User: The target is ribonuclease VapC19.

Target sequence: MKLIDTTIAVDHLRGEPAAAVLLAELINNGEEIAASELVRFELLAGVRESELAALEAFFSAVVWTLVTEDIARIGGRLARRYRSSHRGIDDVDYLIAATAIVVDADLLTTNVRHFPMFPDLQPPY

Starting minibinder sequence: MPEEDRRRLSARTVRRLARRFSYLLRWAAEAGSPAYEIYAQGVRDFLDSYPEDQIRLFLEEARRQ

Predicted complex (target, then binder):
């Protein structure tokens, strides 16, 4: 299972070829493309009315994960651990990291600096 | 690819793949995105990589979308 964050989703929606190649490869390998409902929130908050039908088609291709109590608890602990040494990490990033841990997914992001809890994390493109 | 190198997936997984490519192709068409060809190539790669019974199942599910 692969968990995409908002950076991968936005690149896909912009038509970035590397993001489309990534998503097509995941589908062909039989892997699920998952995302936190927080990513859905961020995409809907930024969408124009004319883009909504296309955005909903993209949403149908993704497996959506809830922000559960366990995710909130782990996300809070990650924030306490890293907040002073790694300024500029958003609360959403901590919750996405917690989601990847709870669901045992590999995180896909182009913004690896926001995920110091995954020291070996590399961008997928 | 030779048939002996092809992977086998469950019918449920094949139908899921077909739906997901269909949704991404629909997004690309509605958005006017050049990524349409990338997702179309993803479908062709599936058709080249899996056994004929799974290809038939994929195409059947894709038509329903």
């Amino acid at each position: 299972m692969k968990l995409i964050d908002t950076t991968i989703a936005v690149d896909h929606l912009r038509g970035e070829p590397a993001a489309a190649v990534l998503l097509a490869e995941l589908i062909n390998n039989g892997e699920e493309i998952a995302a936190s409902e927080l990513v859905r929130f961020e995409l809907l908050a930024g969408v124009r009315e004319s883009e909504l039908a296309a955005l909903e088609a993209f949403f149908s291709a993704v497996v959506w994960t809830l922000v559960t109590e366990d995710i909130a608890r782990i996300g809070g602990r990650l924030a306490r651990r890293y907040r002073s040494s790694h300024r500029g990490i958003d609360d959403v990033d901590y919750l996405i990291a917690a989601t990847a841990i709870v669901v045992d997914a590999d995180l896909l992001t182009t913004n690896v600096r926001h995920f110091p809890m995954f020291p070996d994390l590399q961008p997928p493109y | 690819m030779p048939e002996e190198d092809r992977r086998r997936l469950s019918a449920r997984t094949v139908r899921r793949l077909a739906r997901r490519f269909s949704y991404l192709l629909r997004w690309a068409a509605e958005a006017g995105s050049p990524a349409y060809e990338i997702y179309a190539q993803g479908v062709r790669d599936f058709l080249d990589s899996y056994p004929e019974d799974q290809i038939r199942l994929f195409l059947e599910e894709a038509r329903r979308q």

All structures and binding outcomes here are computed, not measured.

Say we engineer F21->W and A31->Y into the binder. Gain, loss, or no real change in binding?

Expert: A predicted loss, so the starting design stays. In the binder's first helix, F21 rests against target A24, I27 and N28, while A31 grazes target A54. Both replacements are bulkier and may crowd the interface, but the variant has no reliable modelled placement to confirm that.

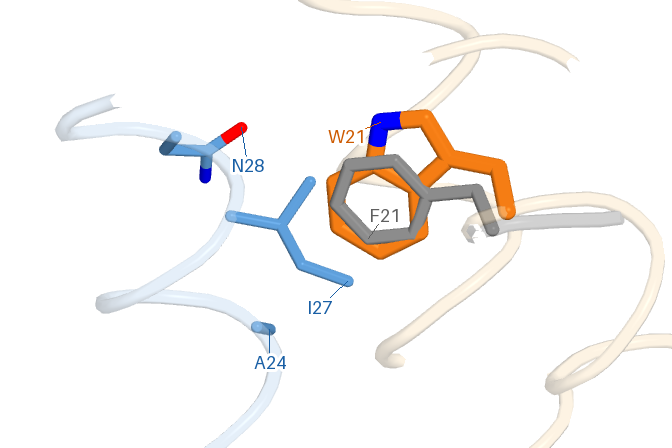
F21->W beside target A24, I27 and N28, with the old side chain gray, the new one orange and target residues blue. Each close-up shows one of several predicted models, with close polar atoms joined by dashes; the text counts only contacts that most of the models share.

User: Are I38->L and Y39->F bad news for binding?

Expert: Yes, very bad news in the prediction. In the binder's second helix, I38 contacts target P17, A20 and V21, and Y39 hydrogen-bonds to target H12. Phenylalanine lacks tyrosine's hydroxyl, and leucine branches differently from isoleucine. Either could matter, as no convincing complex emerges.

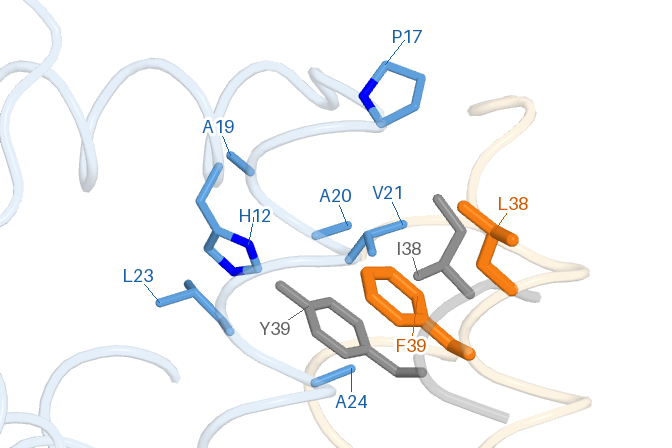
I38->L and Y39->F near target H12, P17, A20, V21 and A24.

User: Is a variant with L9->F and F21->Y expected to keep, gain or lose binding?

Expert: It is likely to gain a great deal, and becomes the best design so far. Binder loop residue L9 has no steady contact, whereas F9 lies against target N29 and G30. Binder Y21 keeps the ring's contacts with target A24, I27 and N28, adding hydrogen bonds to N28 and the A24 backbone. A hydroxyl seems to suit this partly polar patch, though this step cannot separate the two substitutions.

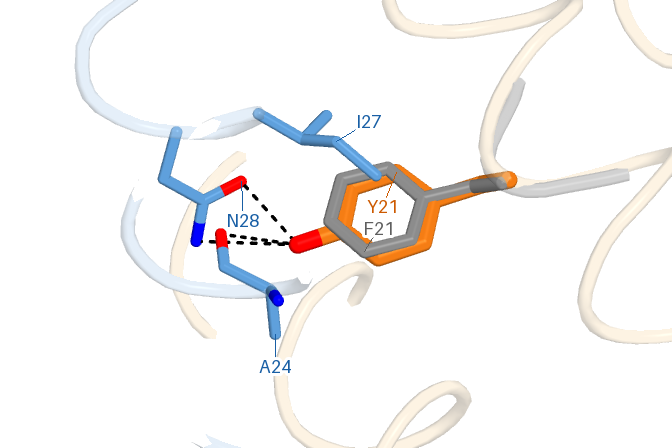
F21->Y beside target A24, I27 and N28.

User: I need a binder at least as good as that one. Does adding T13->Y and E30->D clear the bar?

Expert: No, it is predicted to fall far short, with no dependable bound structure. In the binder's first helix, T13 has no steady target contact and E30 leans on target A54. The shorter aspartate may lose that reach, or the tyrosine may be hard to accommodate.

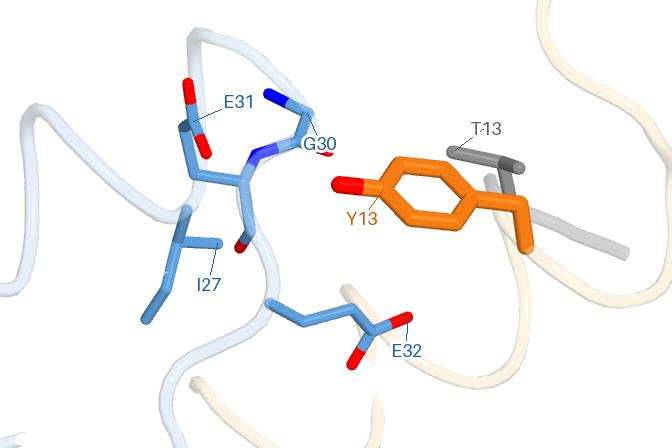
T13->Y near target I27, G30, E31 and E32.

User: Do R7->N, L17->F and Y39->K damage the interface?

Expert: Yes, binding likely suffers badly. Binder R7 only brushes target N29, but L17 contacts target I27, and Y39 sits against target H12, A20 and A24. The variant cannot be placed reliably. Swapping a ring for a flexible, charged lysine beside those alanines is one plausible cause.

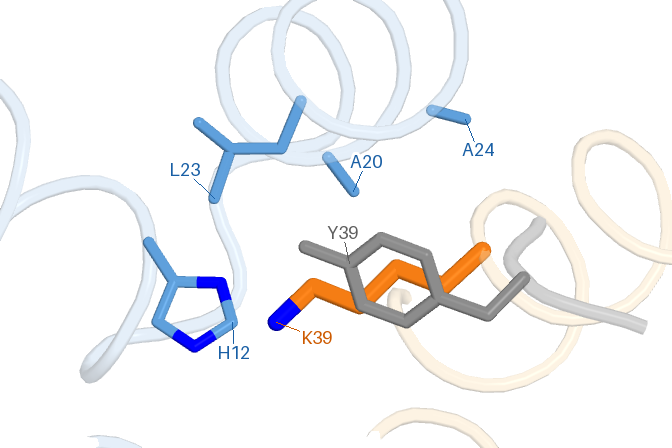
Y39->K near target H12, A20, L23 and A24.

User: Say we introduce F9->M and A35->K. Gain, loss, or no real change?

Expert: A large predicted loss, leaving the binding position unsettled. Methionine removes the binder ring that covers target N29 and G30. Lysine puts length and charge into the second helix, where binder A35 just reaches the nonpolar target A20. Either might be responsible.

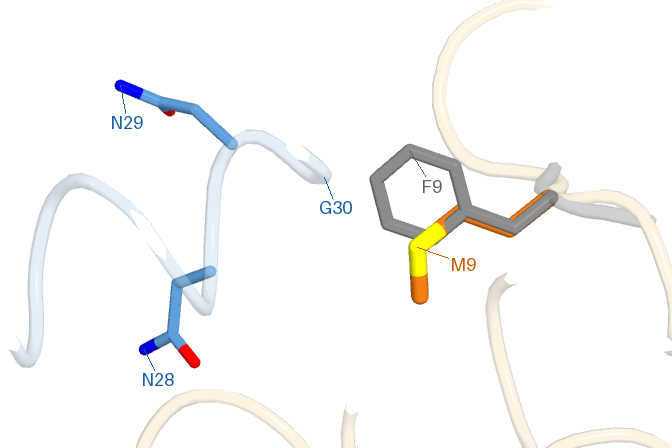
F9->M near target N28, N29 and G30.

User: Are F9->Y, A31->Y and F46->Q bad news?

Expert: Yes, predicted binding is far worse. Binder F9 gains a hydroxyl near target N29 and G30, A31 grows beside target A54, and F46 loses the ring that skims target N28. The new contacts are uncertain. Both variants containing A31->Y fare worse, hinting at limited room there without proving it.

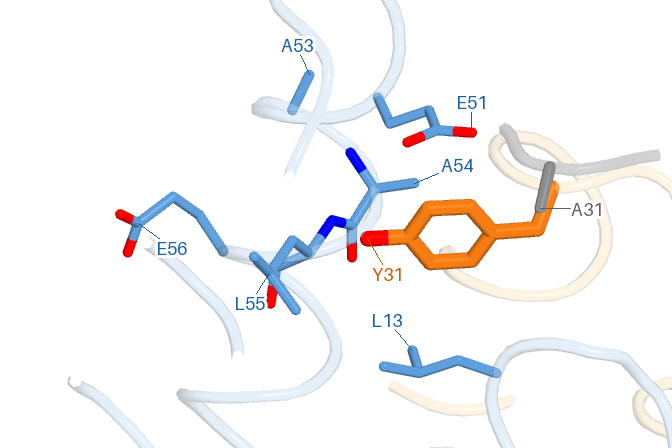
A31->Y near target L13, A53, A54 and L55.

User: With L24->S, E30->D and F46->R, should the binder keep, gain or lose binding?

Expert: It is likely to lose heavily, and no clear docking arrangement appears. Binder L24 nestles against target F58 and A61, a hydrophobic patch that a small, polar serine would probably cover poorly. Shortening binder E30 and placing a charge near target N28 may also contribute.

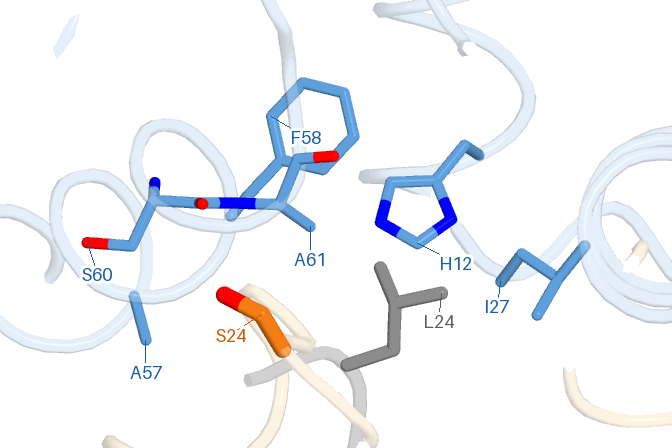
L24->S near target I27, A57, F58 and A61.

User: Does a variant with L24->I and W27->I at least match the best design so far?

Expert: No, it falls far short in the prediction. Binder W27, in the first helix, spans target H12, L13, A54 and F58, and its neighbour L24 also meets F58. Isoleucine is much smaller than tryptophan and less comfortable in a helix than leucine. That could undo the packing, although there is no trustworthy structure to check.

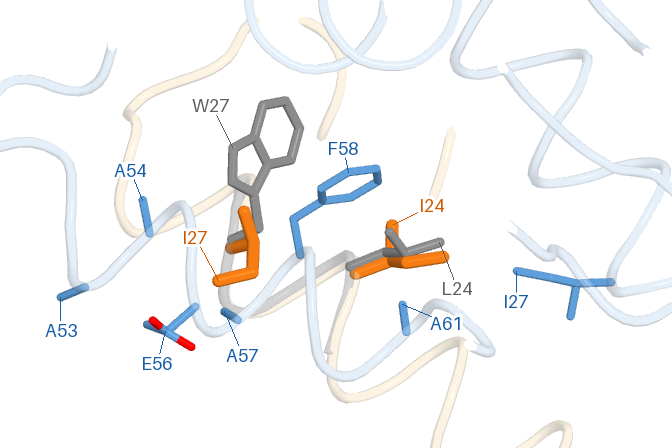
L24->I and W27->I near target I27, A54, F58 and A61.

User: Do W27->H and F46->L damage the interface?

Expert: Yes, binding likely suffers greatly, and the modelled placement is unreliable. Histidine keeps an aromatic ring at binder position 27, but it may be too small and polar for target L13 and F58. Binder F46 has only a glancing contact with target N28, which makes the tryptophan the stronger suspect.

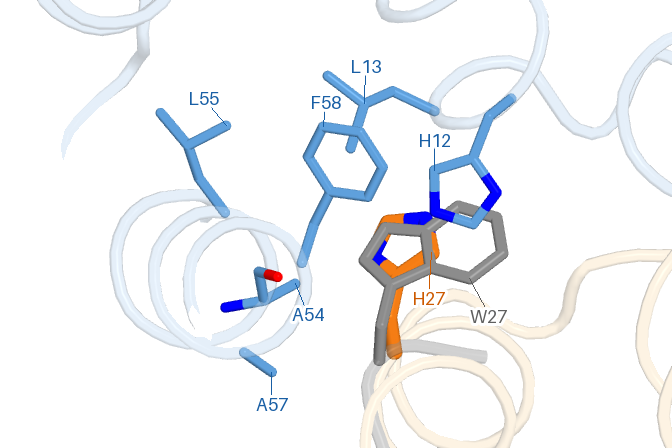
W27->H near target H12, L13, A54 and F58.

User: Say we make L17->V, R26->Y and E30->F. Gain, loss, or no real change?

Expert: A large computed loss. Binder L17, R26 and E30 contact target I27, A57 and A54, respectively. The last two are flexible, charged residues, and rigid rings may fit poorly in their place. Without a credible complex, the cause stays open.

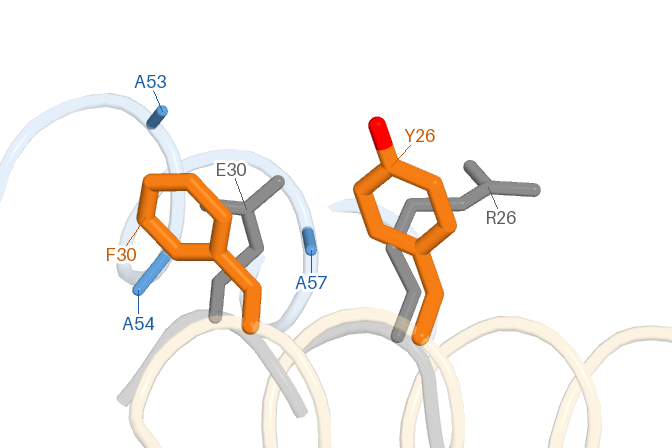
R26->Y and E30->F near target A53, A54 and A57.

User: Are R7->Q, E30->Y and Y39->A bad news for binding?

Expert: Yes, it is expected to be much weaker, with no well-defined bound arrangement. Alanine can supply neither binder Y39's hydrogen bond to target H12 nor its broad contact with target A20 and A24. That seems the likeliest cost, though the substitutions near target N29 and A54 could add to it.

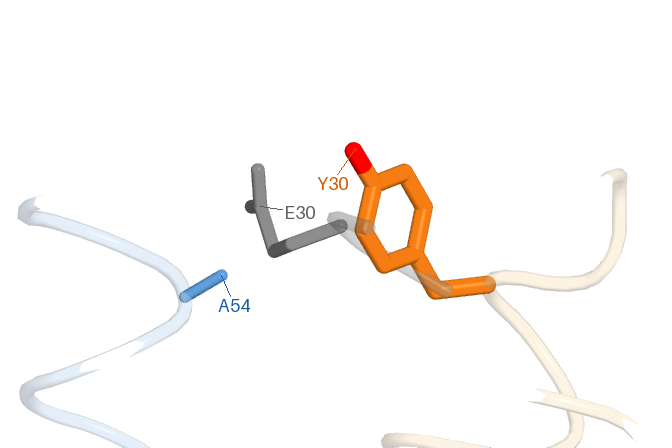
E30->Y beside target A54.

User: Should L17->A with Y23->G keep, gain or lose binding?

Expert: It is likely to gain, and both substitutions carry forward. Binder L17's contact with target I27 fades to a light touch, as do Y23's contacts with target S60 and A61. Elsewhere, binder F46 settles against target N28. Trimming the first helix may let the binder seat differently, but the contacts do not really explain the gain, and glycine usually destabilizes helices.

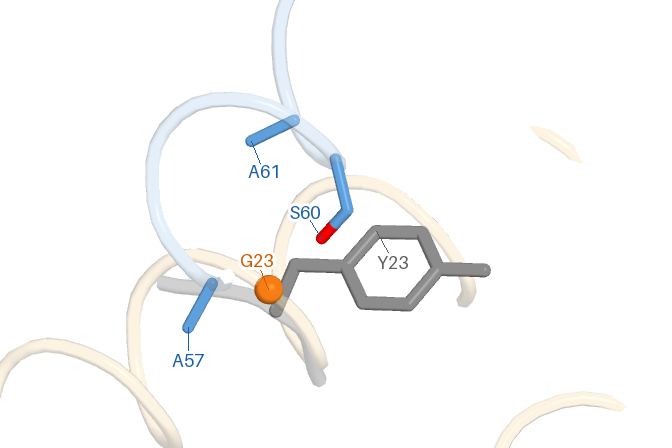
Y23->G near target A57, S60 and A61.

User: Taking that design as the bar, does adding R7->P, Y50->I and I55->Q clear it?

Expert: Yes, it is predicted to surpass it by far, becoming the best design so far. Binder P7 and I50 lie in loops and Q55 in the third helix, and none contacts the target steadily. Binder R7's faint touch on target N29 disappears, as does a salt bridge from binder R20 to target E32. The contacts leave this gain unexplained; an effect on the binder's own shape is possible.

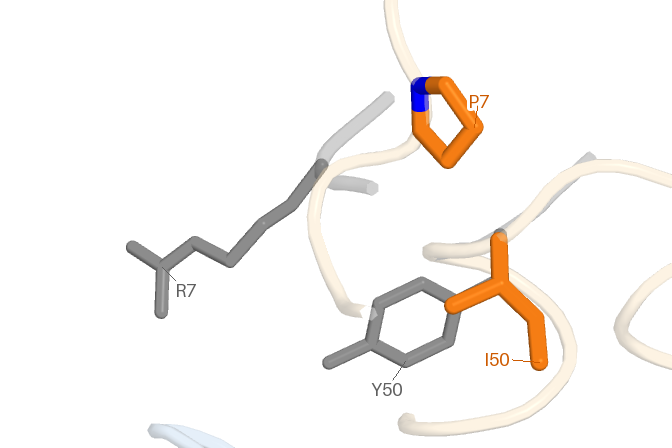
R7->P and Y50->I, with no target residue close enough to draw.

User: Do E30->M and A31->T damage the interface?

Expert: No, binding likely holds, but the best design so far stays unchanged. Binder M30 reaches target A53 as well as A54, and T31 grazes A54 much as alanine does. Meanwhile, binder W27 loses contact with target A57, and binder Y39 with target A24. These shifts may cancel out.

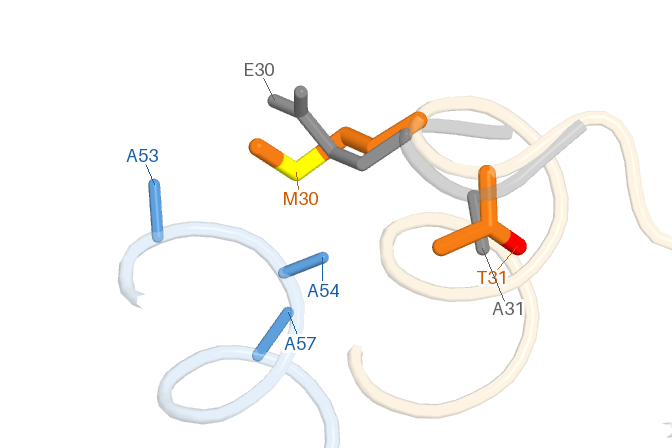
E30->M and A31->T near target A53, A54 and A57.

User: Say we engineer in A17->T and Y21->K. Gain, loss, or no real change?

Expert: A large predicted loss. Binder T17 loses alanine's light touch on target I27. Binder K21 still contacts I27 and hydrogen-bonds to target N28, but gives up the ring's packing against target A24 and N28 and the bond to A24's backbone. Binder F9 and R16 also lose packing. Binder R20 regains its salt bridge and L24 meets target I27, apparently without making up the difference.

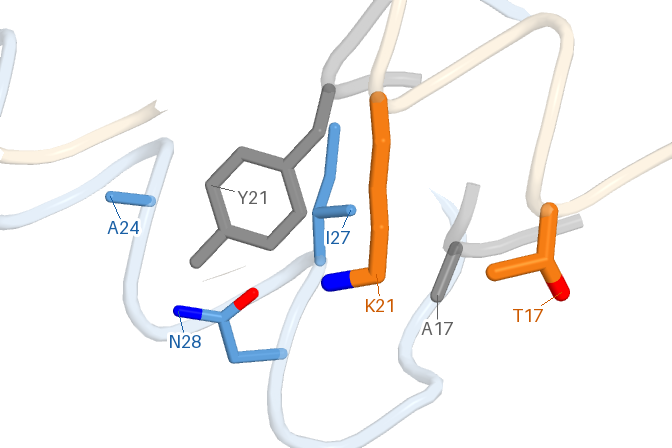
A17->T and Y21->K near target A24, I27 and N28.

User: Is a variant with W27->D and A35->Y expected to keep, gain or lose binding?

Expert: It is likely to lose a great deal, and its position on the target is unresolved. Aspartate puts a small, charged group where binder W27 covers target H12, L13, A54, A57 and F58, probably a poor match for that mostly nonpolar surface. Tyrosine at binder position 35 may also crowd target A20.

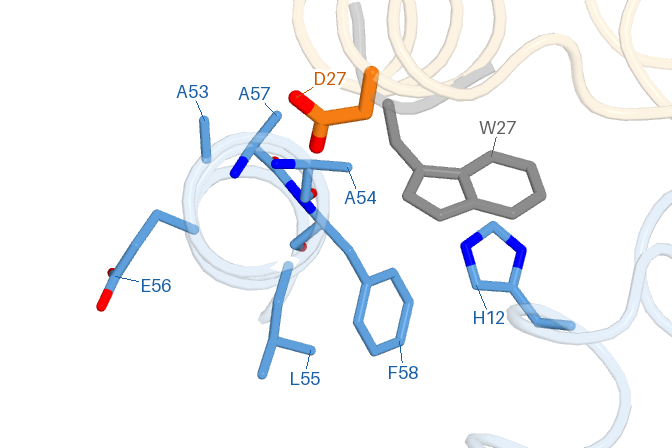
W27->D near target H12, A54, A57 and F58.

User: Which design is best overall?

Expert: The one carrying R7->P, L9->F, L17->A, F21->Y, Y23->G, Y50->I and I55->Q. It is predicted to bind far better than the start, with a confidently modelled interface.

Its sequence: MPEEDRPRFSARTVRRAARRYSGLLRWAAEAGSPAYEIYAQGVRDFLDSIPEDQQRLFLEEARRQ

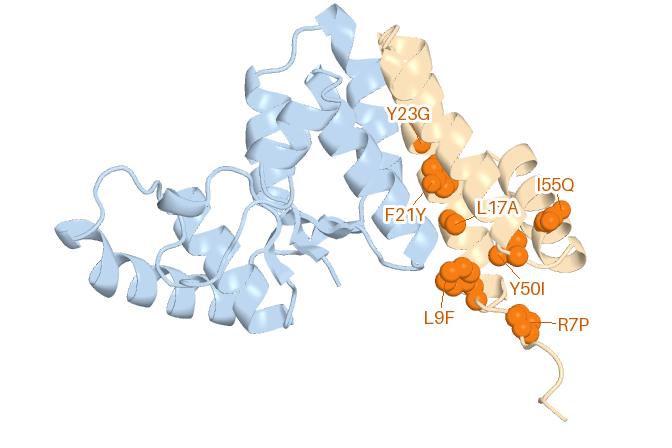
The whole final complex, with the target pale blue, the binder pale orange and side chains that differ from the start as orange spheres.

User: What does this target want from a binder?

Expert: The predictions favor large hydrophobic side chains at binder positions 24 and 27: leucine against target L23, F58 and A61, and tryptophan across target H12, L13, A54, A57 and F58. They also favor tyrosines that both pack and hydrogen-bond, with binder Y21 at target A24 and N28, and binder Y39 at target H12.

Around these, binder F9 covers target N29 and G30, binder I38 meets target P17, A20 and V21, and binder R16 forms a salt bridge with target E32. Binder positions 17 and 23 can be small, and position 30 accepts a flexible glutamate or methionine.

The predictions argue against removing the rings at binder positions 9, 21, 27 and 39, putting polar groups on the hydrophobic patch, or adding much bulk at 31 and 35. Every step combines substitutions, so each of these preferences remains an inference.